# Shaping an antibody interface against a NUDIX protein

The target was a NUDIX domain-containing protein from Neptunomonas concharum, possibly a single domain of it.

Target sequence: MLYKKRRFFVKKRLNSTKSFVVGFLFNPSLTHVVLIEKNKPLWQKGRLNGLGGLVNDGESISNAISREVFEESGVMLPPQLWSQFHKTTNKDDKIVHYFFAVSSLANKAKSNEKEKVSLVSINQLPSNCLHDIKKLIMLAMGRMDCTSI

The binder was an antibody Fv, whose heavy and light chain residues are marked HC and LC. Unmarked residues belong to the target, and numbering runs sequentially along each chain.

Starting design: VH: EVQLQESGPSLVKPSQTLSLTCSVTGDSFSSGIWSWIRKFPGNKLEYMGYILSSGSTYYHPSLKSRISITRDTSKNQHYLQLSSVTTEDTATYYCANYFMEYWGEGTLVTVSA VL: DIVLTQSPATLSVTPGDSVSLSCRASQSIEFNIHWYQQKSHESPRLLIKYAKYRASGIPSRFSGSGSGTDFTLSINSVETEDFGMYFCQQYVDKPFTFGGGTKLEIK

Structure prediction before any mutation:
């Protein structure tokens, strides 16, 4: 029994952090944002989120967001265009890094895989957005005002 | 750190299928995005297509009826097949990552009777 | 298709000269232009990504500039190893396209 408790502690700590990236790509007029309708994981199925996914081993988070956005939307943006504005950490040591970018290439975004990608009006967000998407969009736009001044 | 090497026949007869293998060494093959590019005589480059980590593909519209890009993650290889070749398909063929930061050495394929 | 037009087709220079190579896009590609060098019997080598960022290991004599439709690759003080072909390339719209190239040759 004592060995199992010690092994469980070590294995639990070794089952460690997964990092995810989520990016919000805005058009230059800041009226629209690119969102994706998720098929996975199950709790996101049918919900709109920013573009993103799992950070690969040995990959920087900036390279990860650039790669995921290309994979999902066909839009290629440099890692340097993506600005981190938020991060969440949950009890399971999952980290989500949130980025924004502004580019006219938002108008070129379209489904590049099975998940539907669309350019969505910020003032008319669909009811199927994840519950925190409006809050994250507003946070990103607030951070743009600071960097643009 | 990623290295790519093309292999396959250097001579193919008209109407046959050109088949090339790209062997990838280094990290992250299963999560990589892999491309095929060719260079014609006269220095014209053509981006032929890619395969995503998901297995989804993109093909140049002029090749779409004749091209197939596939992968085998257990072998760290991806493959180009181009059917119904003509002498106009004579080119040096390269594999690369999708951003073309890493290129193979290239292989000249001649289509000749 | 987005057409990339490179000029001049050939540029003859003496080592030590500074040169500029032009790439013009048929429509705005913002900053999504990438420059490659190809020497005889070698694979293409990425020089500049996203108009202005040097790839890893590229000497500082290479620089890129421009946005929208007009882009420039600059080589400050050309060295003998710099002679060869230079291509621009875009990833904005499919099919992804290359320019026709500029040959940099010794005068």
């Amino acid at each position: 029994m004592l060995y199992k408790k010690r092994r469980f502690f070590v294995k639990k700590r070794l089952n460690s952090t997964k990092s995810f990236v989520v990016g919000f790509l805005f058009n230059p007029s800041l009226t629209h944002v690119v969102l994706i309708e998720k098929n996975k994981p199950l709790w996101q199925k049918g919900r709109l989120n920013g573009l993103g996914g799992l950070v690969n081993d040995g990959e920087s988070i900036s390279n990860a967001i650039s790669r995921e956005v290309f994979e999902e939307s066909g839009v290629m943006l440099p890692p340097q265009l993506w600005s981190q504005f938020h991060k969440t950490t949950n009890k399971d040591d999952k980290i989500v890094h949130y980025f924004f970018a502004v580019s006219s290439l938002a108008n070129k975004a379209k489904s590049n895989e099975k998940e539907k990608v669309s350019l969505v009006s910020i003032n008319q967000l669909p009811s199927n957005c994840l519950h925190d998407i409006k809050k994250l969009i507003m946070l990103a736009m607030g951070r743009m005002d600071c960097t643009s001044i | 750190e990623v290295q790519l090497q093309e292999s396959g026949p250097s001579l193919v007869k008209p109407s046959q299928t050109l088949s090339l293998t790209c062997s990838v060494t280094g990290d992250s093959f299963s999560s990589g995005i892999w491309s095929w590019i060719r260079k014609f005589p006269g220095n014209k480059l053509e981006y032929m297509g890619y395969i995503l980590s998901s297995g989804s593909t993109y093909y140049h519209p002029s090749l779409k009826s004749r091209i197939s890009i596939t992968r085998d993650t257990s072998k760290n290889q991806h493959y180009l097949q181009l059917s119904s070749v003509t002498t106009e398909d004579t080119a040096t063929y390269y594999c690369a990552n999708y951003f073309m930061e890493y290129w193979g050495e290239g292989t000249l394929v001649t289509v000749s009777a | 298709d987005i057409v990339l037009t490179q000029s001049p087709a050939t540029l003859s220079v003496t080592p030590g000269d500074s040169v500029s190579l032009s790439c013009r896009a048929s429509q705005s590609i913002e900053f999504n232009i990438h420059w490659y060098q190809q020497k005889s019997h070698e694979s293409p080598r990425l020089l500049i990504k996203y108009a202005k960022y040097r790839a890893s290991g590229i000497p500082s004599r290479f620089s890129g500039s421009g946005s929208g439709t007009d882009f420039t690759l600059s080589i400050n003080s050309v060295e003998t190893e710099d002679f060869g072909m230079y291509f621009c390339q875009q990833y904005v719209d499919k099919p992804f396209t290359f320019g026709g190239g500029t040959k940099l040759e010794i005068k």

The site included a helix bearing R67, F70 and E71, a hydrophobic stretch from M76 to P78, helical L105 and K108, and loop residues N56, N112 and E113.

All structures were computed, and every verdict on binding is a prediction from a modeled interface, not a measurement. Each round mutated the parent sequence, meaning the best design so far, and was compared with it.

## Round 1

HC Y50->F (CDR-H2), LC Y50->L (CDR-L2) and LC Y91->L (CDR-L3) were together predicted to be harmful. HC F50 still rested on F70 but, lacking a hydroxyl, lost the hydrogen bond to N112. LC L91 stayed on M76, while LC L50 traded M76 and L77 for L81, keeping P78. LC N32 also lost its hydrogen bond to the M76 backbone.

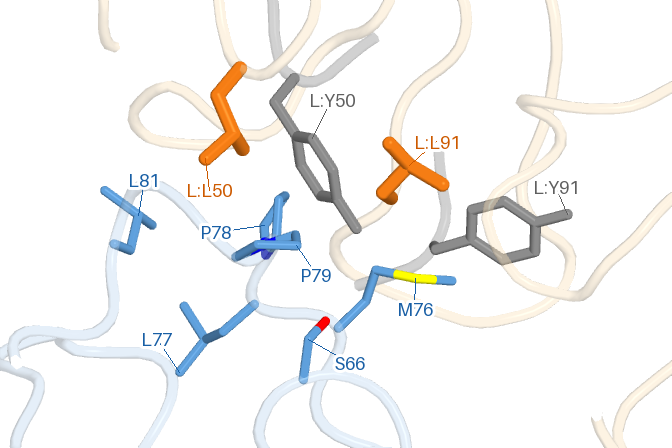
LC Y50->L and LC Y91->L near M76, L77 and P78, with old side chains gray, new ones orange and target residues blue. In every panel, a dashed line is a polar contact in that particular model; only those that persist from model to model count as bonds in the text.

## Round 2

HC Y50->K and HC S54->Y in CDR-H2, with LC Y50->M, were predicted to be very harmful. The variant had no reliable modeled pose, so its contacts were unknown. It had given up two aromatic rings that lay against hydrophobic residues, and the serine that bonded to E113.

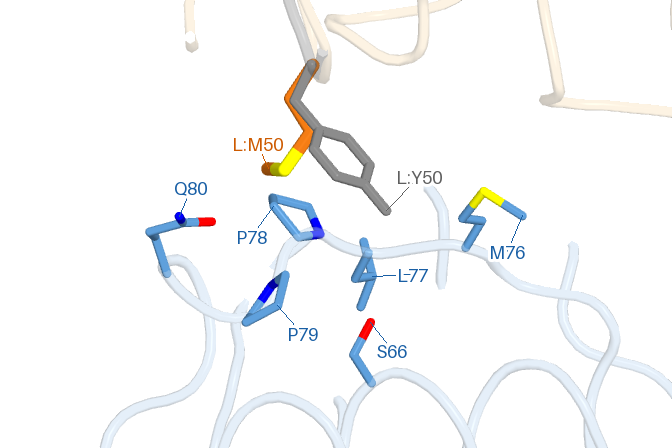
LC Y50->M near M76, L77 and P78, overlaid on the parent's pose.

## Round 3

On its own, HC L52->F in CDR-H2 was predicted to be strongly harmful. The leucine had nestled against E71 and E113, but the variant could not be placed with confidence. A larger, rigid ring may not have fitted there.

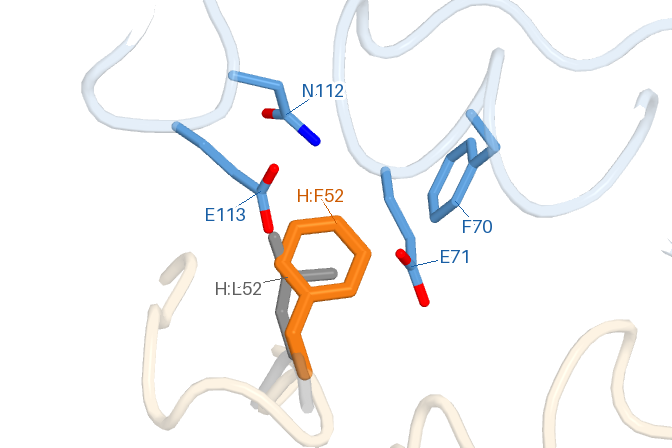
HC L52->F near E71 and E113, overlaid on the parent's pose.

## Round 4

HC L52->D was predicted to be severely harmful, again leaving no trustworthy pose. Aspartate is compact, so bulk was an unlikely cause. Its negative charge was probably repelled by the two glutamates that leucine had touched.

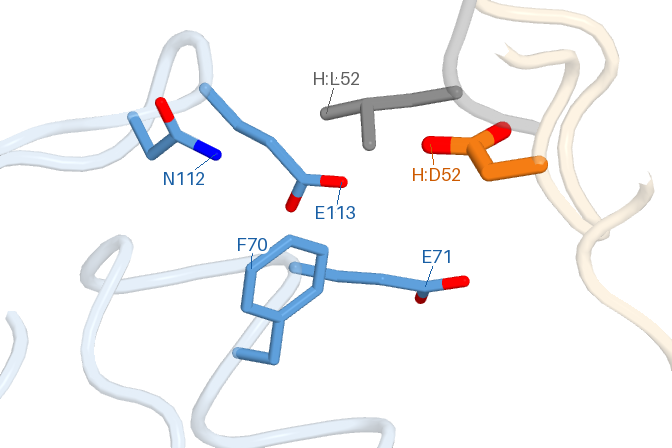
HC L52->D beside E71 and E113.

## Round 5

LC Y91->S was predicted to be helpful and entered the parent sequence. Serine kept the tyrosine's contact with M76, and nearby LC F96 now reached that methionine too. Removing the ring may have eased crowding, though the contacts alone did not establish why the design improved.

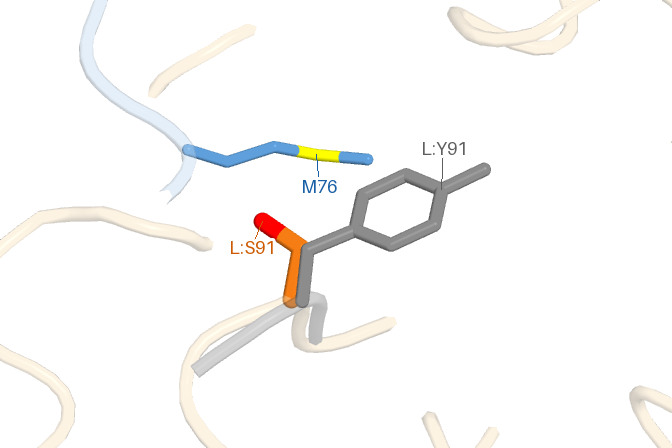
LC Y91->S beside M76.

## Round 6

The prediction for HC S54->H, LC F31->L (CDR-L1) and LC Y50->V was that they were harmful. HC H54 preserved the hydrogen bond to E113 and added packing against it. However, LC L31 fell away from P78, and LC V50 exchanged M76 and L77 for L81. The smaller side chains seemed to cover the hydrophobic stretch less well, and hydrogen bonds from HC Y50 and LC N32 also disappeared.

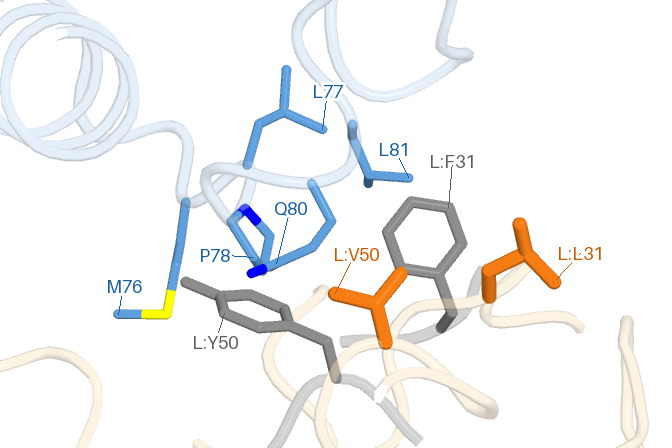
LC Y50->V and LC F31->L around M76, L77, P78 and L81.

## Round 7

Combining HC S53->L (CDR-H2), LC N32->D (CDR-L1) and LC F96->L (CDR-L3) was predicted to be very harmful, and no dependable pose emerged. In the parent, HC S53 bonded to E71, LC N32 bonded to the M76 backbone, and LC F96 lay against F70 and M76. Neither leucine nor charged aspartate has a side chain that donates hydrogen bonds, so both polar links may have been lost.

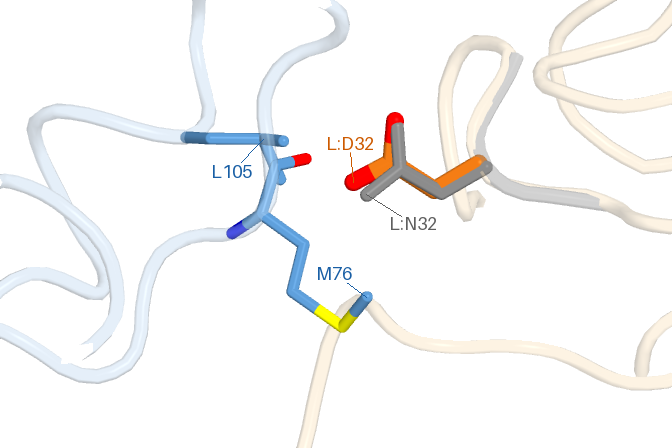
LC N32->D near M76 and L105.

## Round 8

HC L52->N, HC S53->T and HC Y98->F (CDR-H3) were predicted to be harmless but no better, so the parent stayed. HC N52 kept touching E71 and hydrogen-bonded to E113, suggesting that an uncharged amide suited this acidic spot better than aspartate had. HC T53 retained E71 and added a bond to R67, while HC F98 remained on F70 and M76. Extra hydrogen bonds did not guarantee a gain.

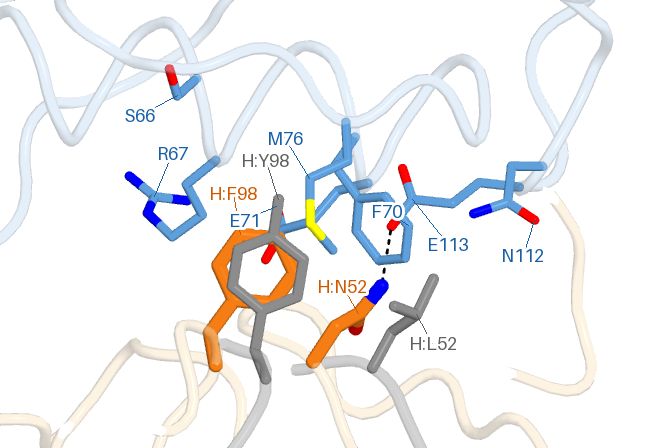
HC Y98->F and HC L52->N around F70, M76, E71 and E113.

## Round 9

HC S56->G (CDR-H2), LC N32->F and LC Y50->R were predicted to be harmful as a set. HC G56 lost only glancing contacts with N112 and E113. LC F32 gained packing on L77, L81 and L105 but surrendered the M76 backbone bond, and LC R50 left M76 and L77 for L81, keeping P78. The new hydrophobic contacts apparently could not repay the losses.

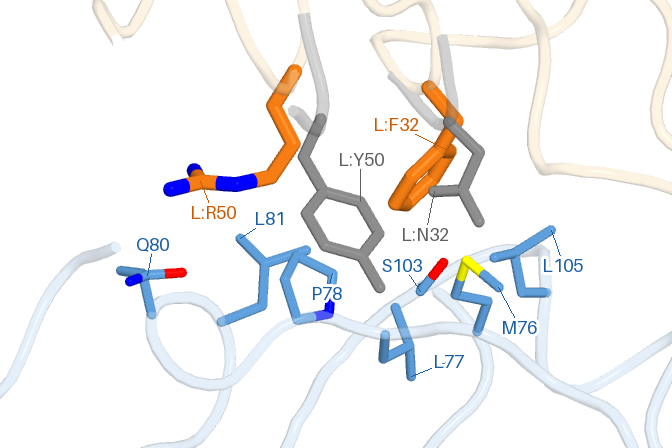
LC Y50->R and LC N32->F around M76, L77, L81 and L105.

## Round 10

Tested alone, HC S53->T was predicted to be neutral and was not kept. Threonine shares serine's hydroxyl, and it maintained the hydrogen bond to E71.

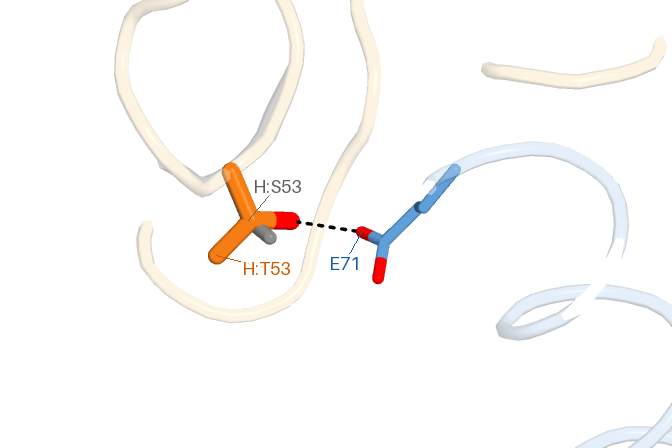
HC S53->T beside E71.

## Round 11

HC Y98->F was predicted to be harmless, and the parent stood. Phenylalanine covered F70 and M76 as tyrosine had, implying that the hydroxyl was dispensable.

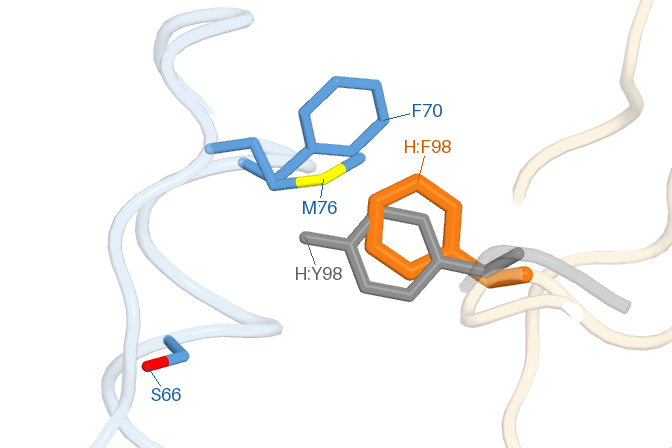
HC Y98->F against F70 and M76.

## Round 12

Together, HC Y98->L, LC N32->G and LC Y50->N were predicted to be harmful. HC L98 still reached F70 and M76, but LC G32 lost the backbone bond, LC N50 held only P78, and LC F31 slipped off that proline. The light chain losses were the likelier cause, although they were not tested separately.

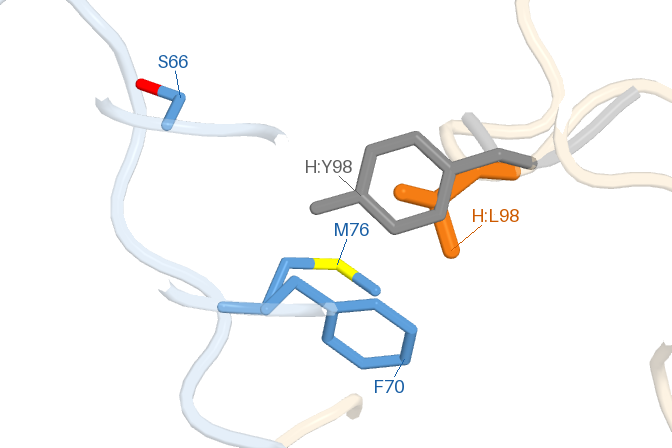
HC Y98->L near F70 and M76.

## Round 13

HC S53->T, HC Y98->F and LC V92->I (CDR-L3) were predicted to be helpful, and all three joined the parent sequence. Each kept its partners: E71 for HC T53, now also bonded through the threonine's backbone, F70 and M76 for HC F98, and L105 and K108 for LC I92. LC F31 gained L77 and L105, and HC I33 gained R67, while LC F96 left M76.

Both heavy chain mutations had been neutral alone. Isoleucine's extra carbon may have improved the fit, but it was never isolated, so the credit belonged to the combination.

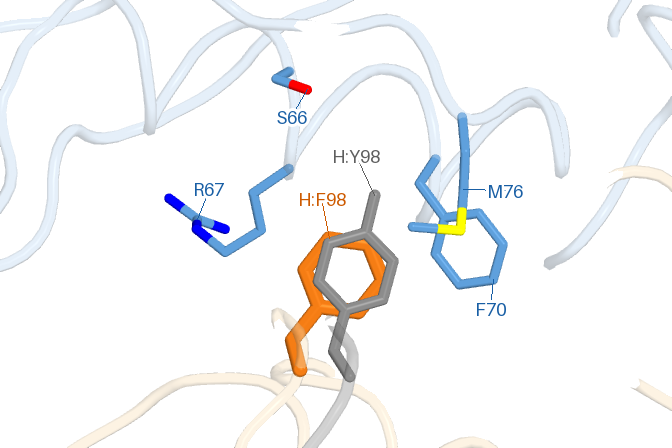
HC Y98->F near R67, F70 and M76.

## Round 14

HC G32->D (CDR-H1), HC L52->N and LC D93->E (CDR-L3) were predicted to be neutral overall and were not adopted. HC D32 only grazed N56, as glycine had, along with R67. HC N52 again bonded to E113, and the longer LC E93 turned a marginal contact with K108 into a salt bridge. These gains may have been offset by LC F31 losing L77, or by the cost of taking polar groups out of water.

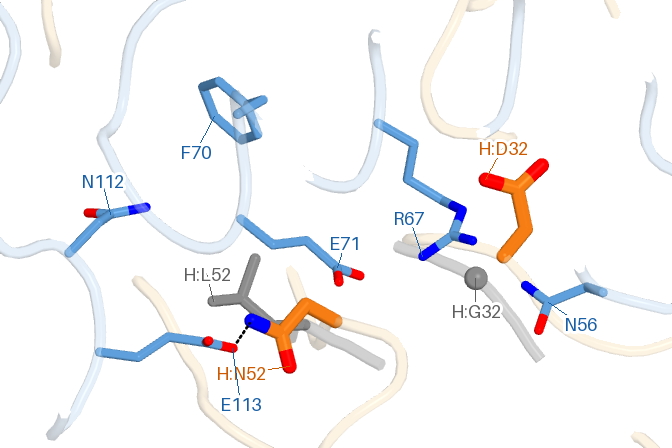
HC L52->N and HC G32->D around E71, E113, N56 and R67.

## Round 15

By itself, LC D93->E was predicted to be harmless, leaving the parent unchanged. Glutamate merely brushed K108, like the aspartate before it, so the salt bridge was not a dependable feature.

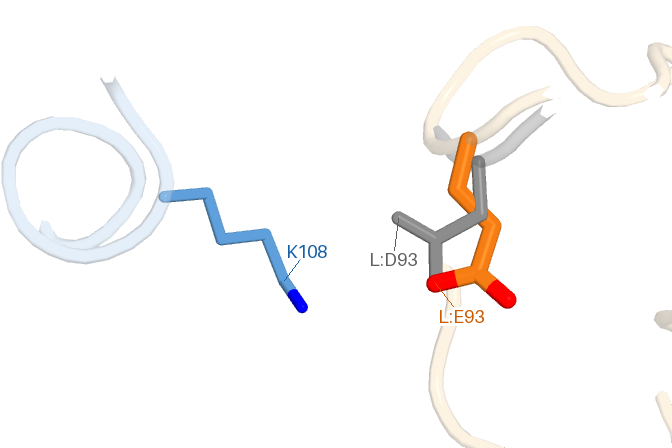
LC D93->E near K108.

## Round 16

The single mutation LC F31->S was predicted to be harmful. Phenylalanine had spanned L77, P78 and L105, whereas serine made no lasting contact. This hydrophobic patch appeared to need a large nonpolar partner.

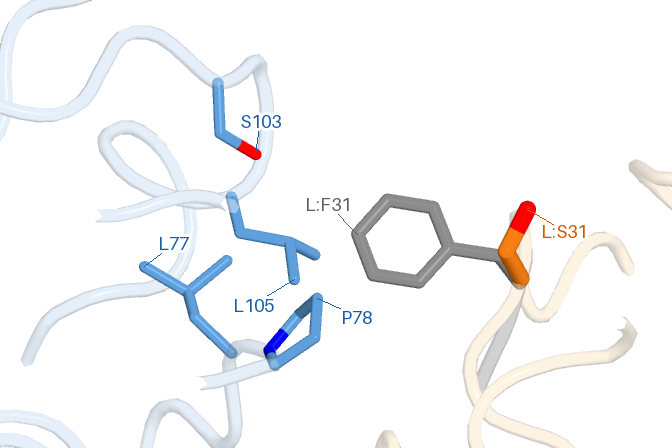
LC F31->S near L77, P78 and L105.

## Round 17

LC N32->D, LC Y53->F (CDR-L2) and LC D93->E were predicted to be strongly harmful, with no credible pose. LC Y53 had lain against P78 and Q80, and phenylalanine retained its ring, while LC D93->E had been neutral alone. Suspicion therefore fell on LC N32->D, shared with round 7, which put a charge where an amide had bonded to the M76 backbone.

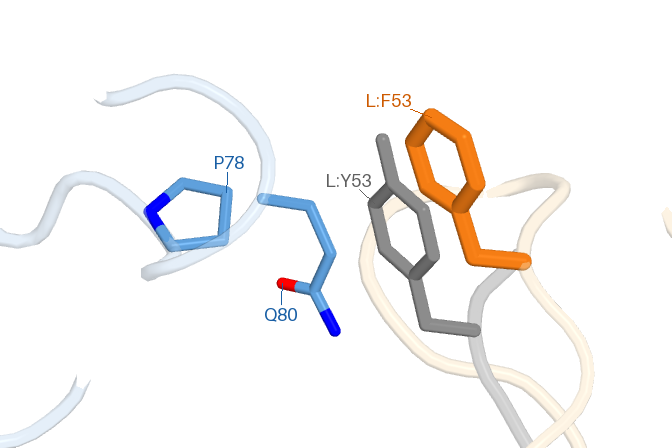
LC Y53->F beside P78 and Q80.

## The final design

The best design came from round 13 and carried HC S53->T, HC Y98->F, LC Y91->S and LC V92->I. Its interface was modeled with confidence, and it was predicted to bind far better than the start.

Final design: VH: EVQLQESGPSLVKPSQTLSLTCSVTGDSFSSGIWSWIRKFPGNKLEYMGYILTSGSTYYHPSLKSRISITRDTSKNQHYLQLSSVTTEDTATYYCANFFMEYWGEGTLVTVSA VL: DIVLTQSPATLSVTPGDSVSLSCRASQSIEFNIHWYQQKSHESPRLLIKYAKYRASGIPSRFSGSGSGTDFTLSINSVETEDFGMYFCQQSIDKPFTFGGGTKLEIK

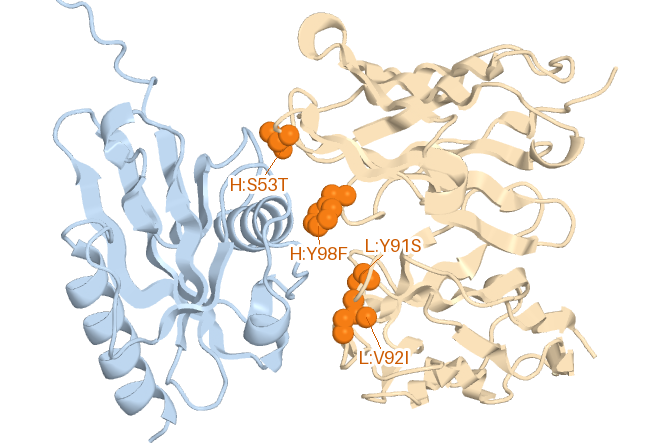
The final complex, with the target pale blue, the binder pale orange and side chains that differ from the start as orange spheres.

## What this target wants

The predictions favored hydrophobic cover over F70, M76 to P78 and L105. That meant phenylalanine at LC 31, either tyrosine or phenylalanine at HC 98, and a small serine rather than tyrosine at LC 91. Isoleucine at LC 92 was part of a helpful combination. Every variant that replaced HC Y50, LC Y50, LC N32 or LC F96 fared worse, although always alongside other mutations.

Polar contacts favored uncharged hydrogen bond donors: LC N32 for the M76 backbone, HC Y50 for N112, serine or threonine at HC 53 for E71, and HC S54 for E113. HC 52 accepted leucine or, in combinations, asparagine. The predictions argued against phenylalanine or aspartate at HC 52, serine at LC 31 and probably aspartate at LC 32, and they did not reward a longer acid reaching toward K108.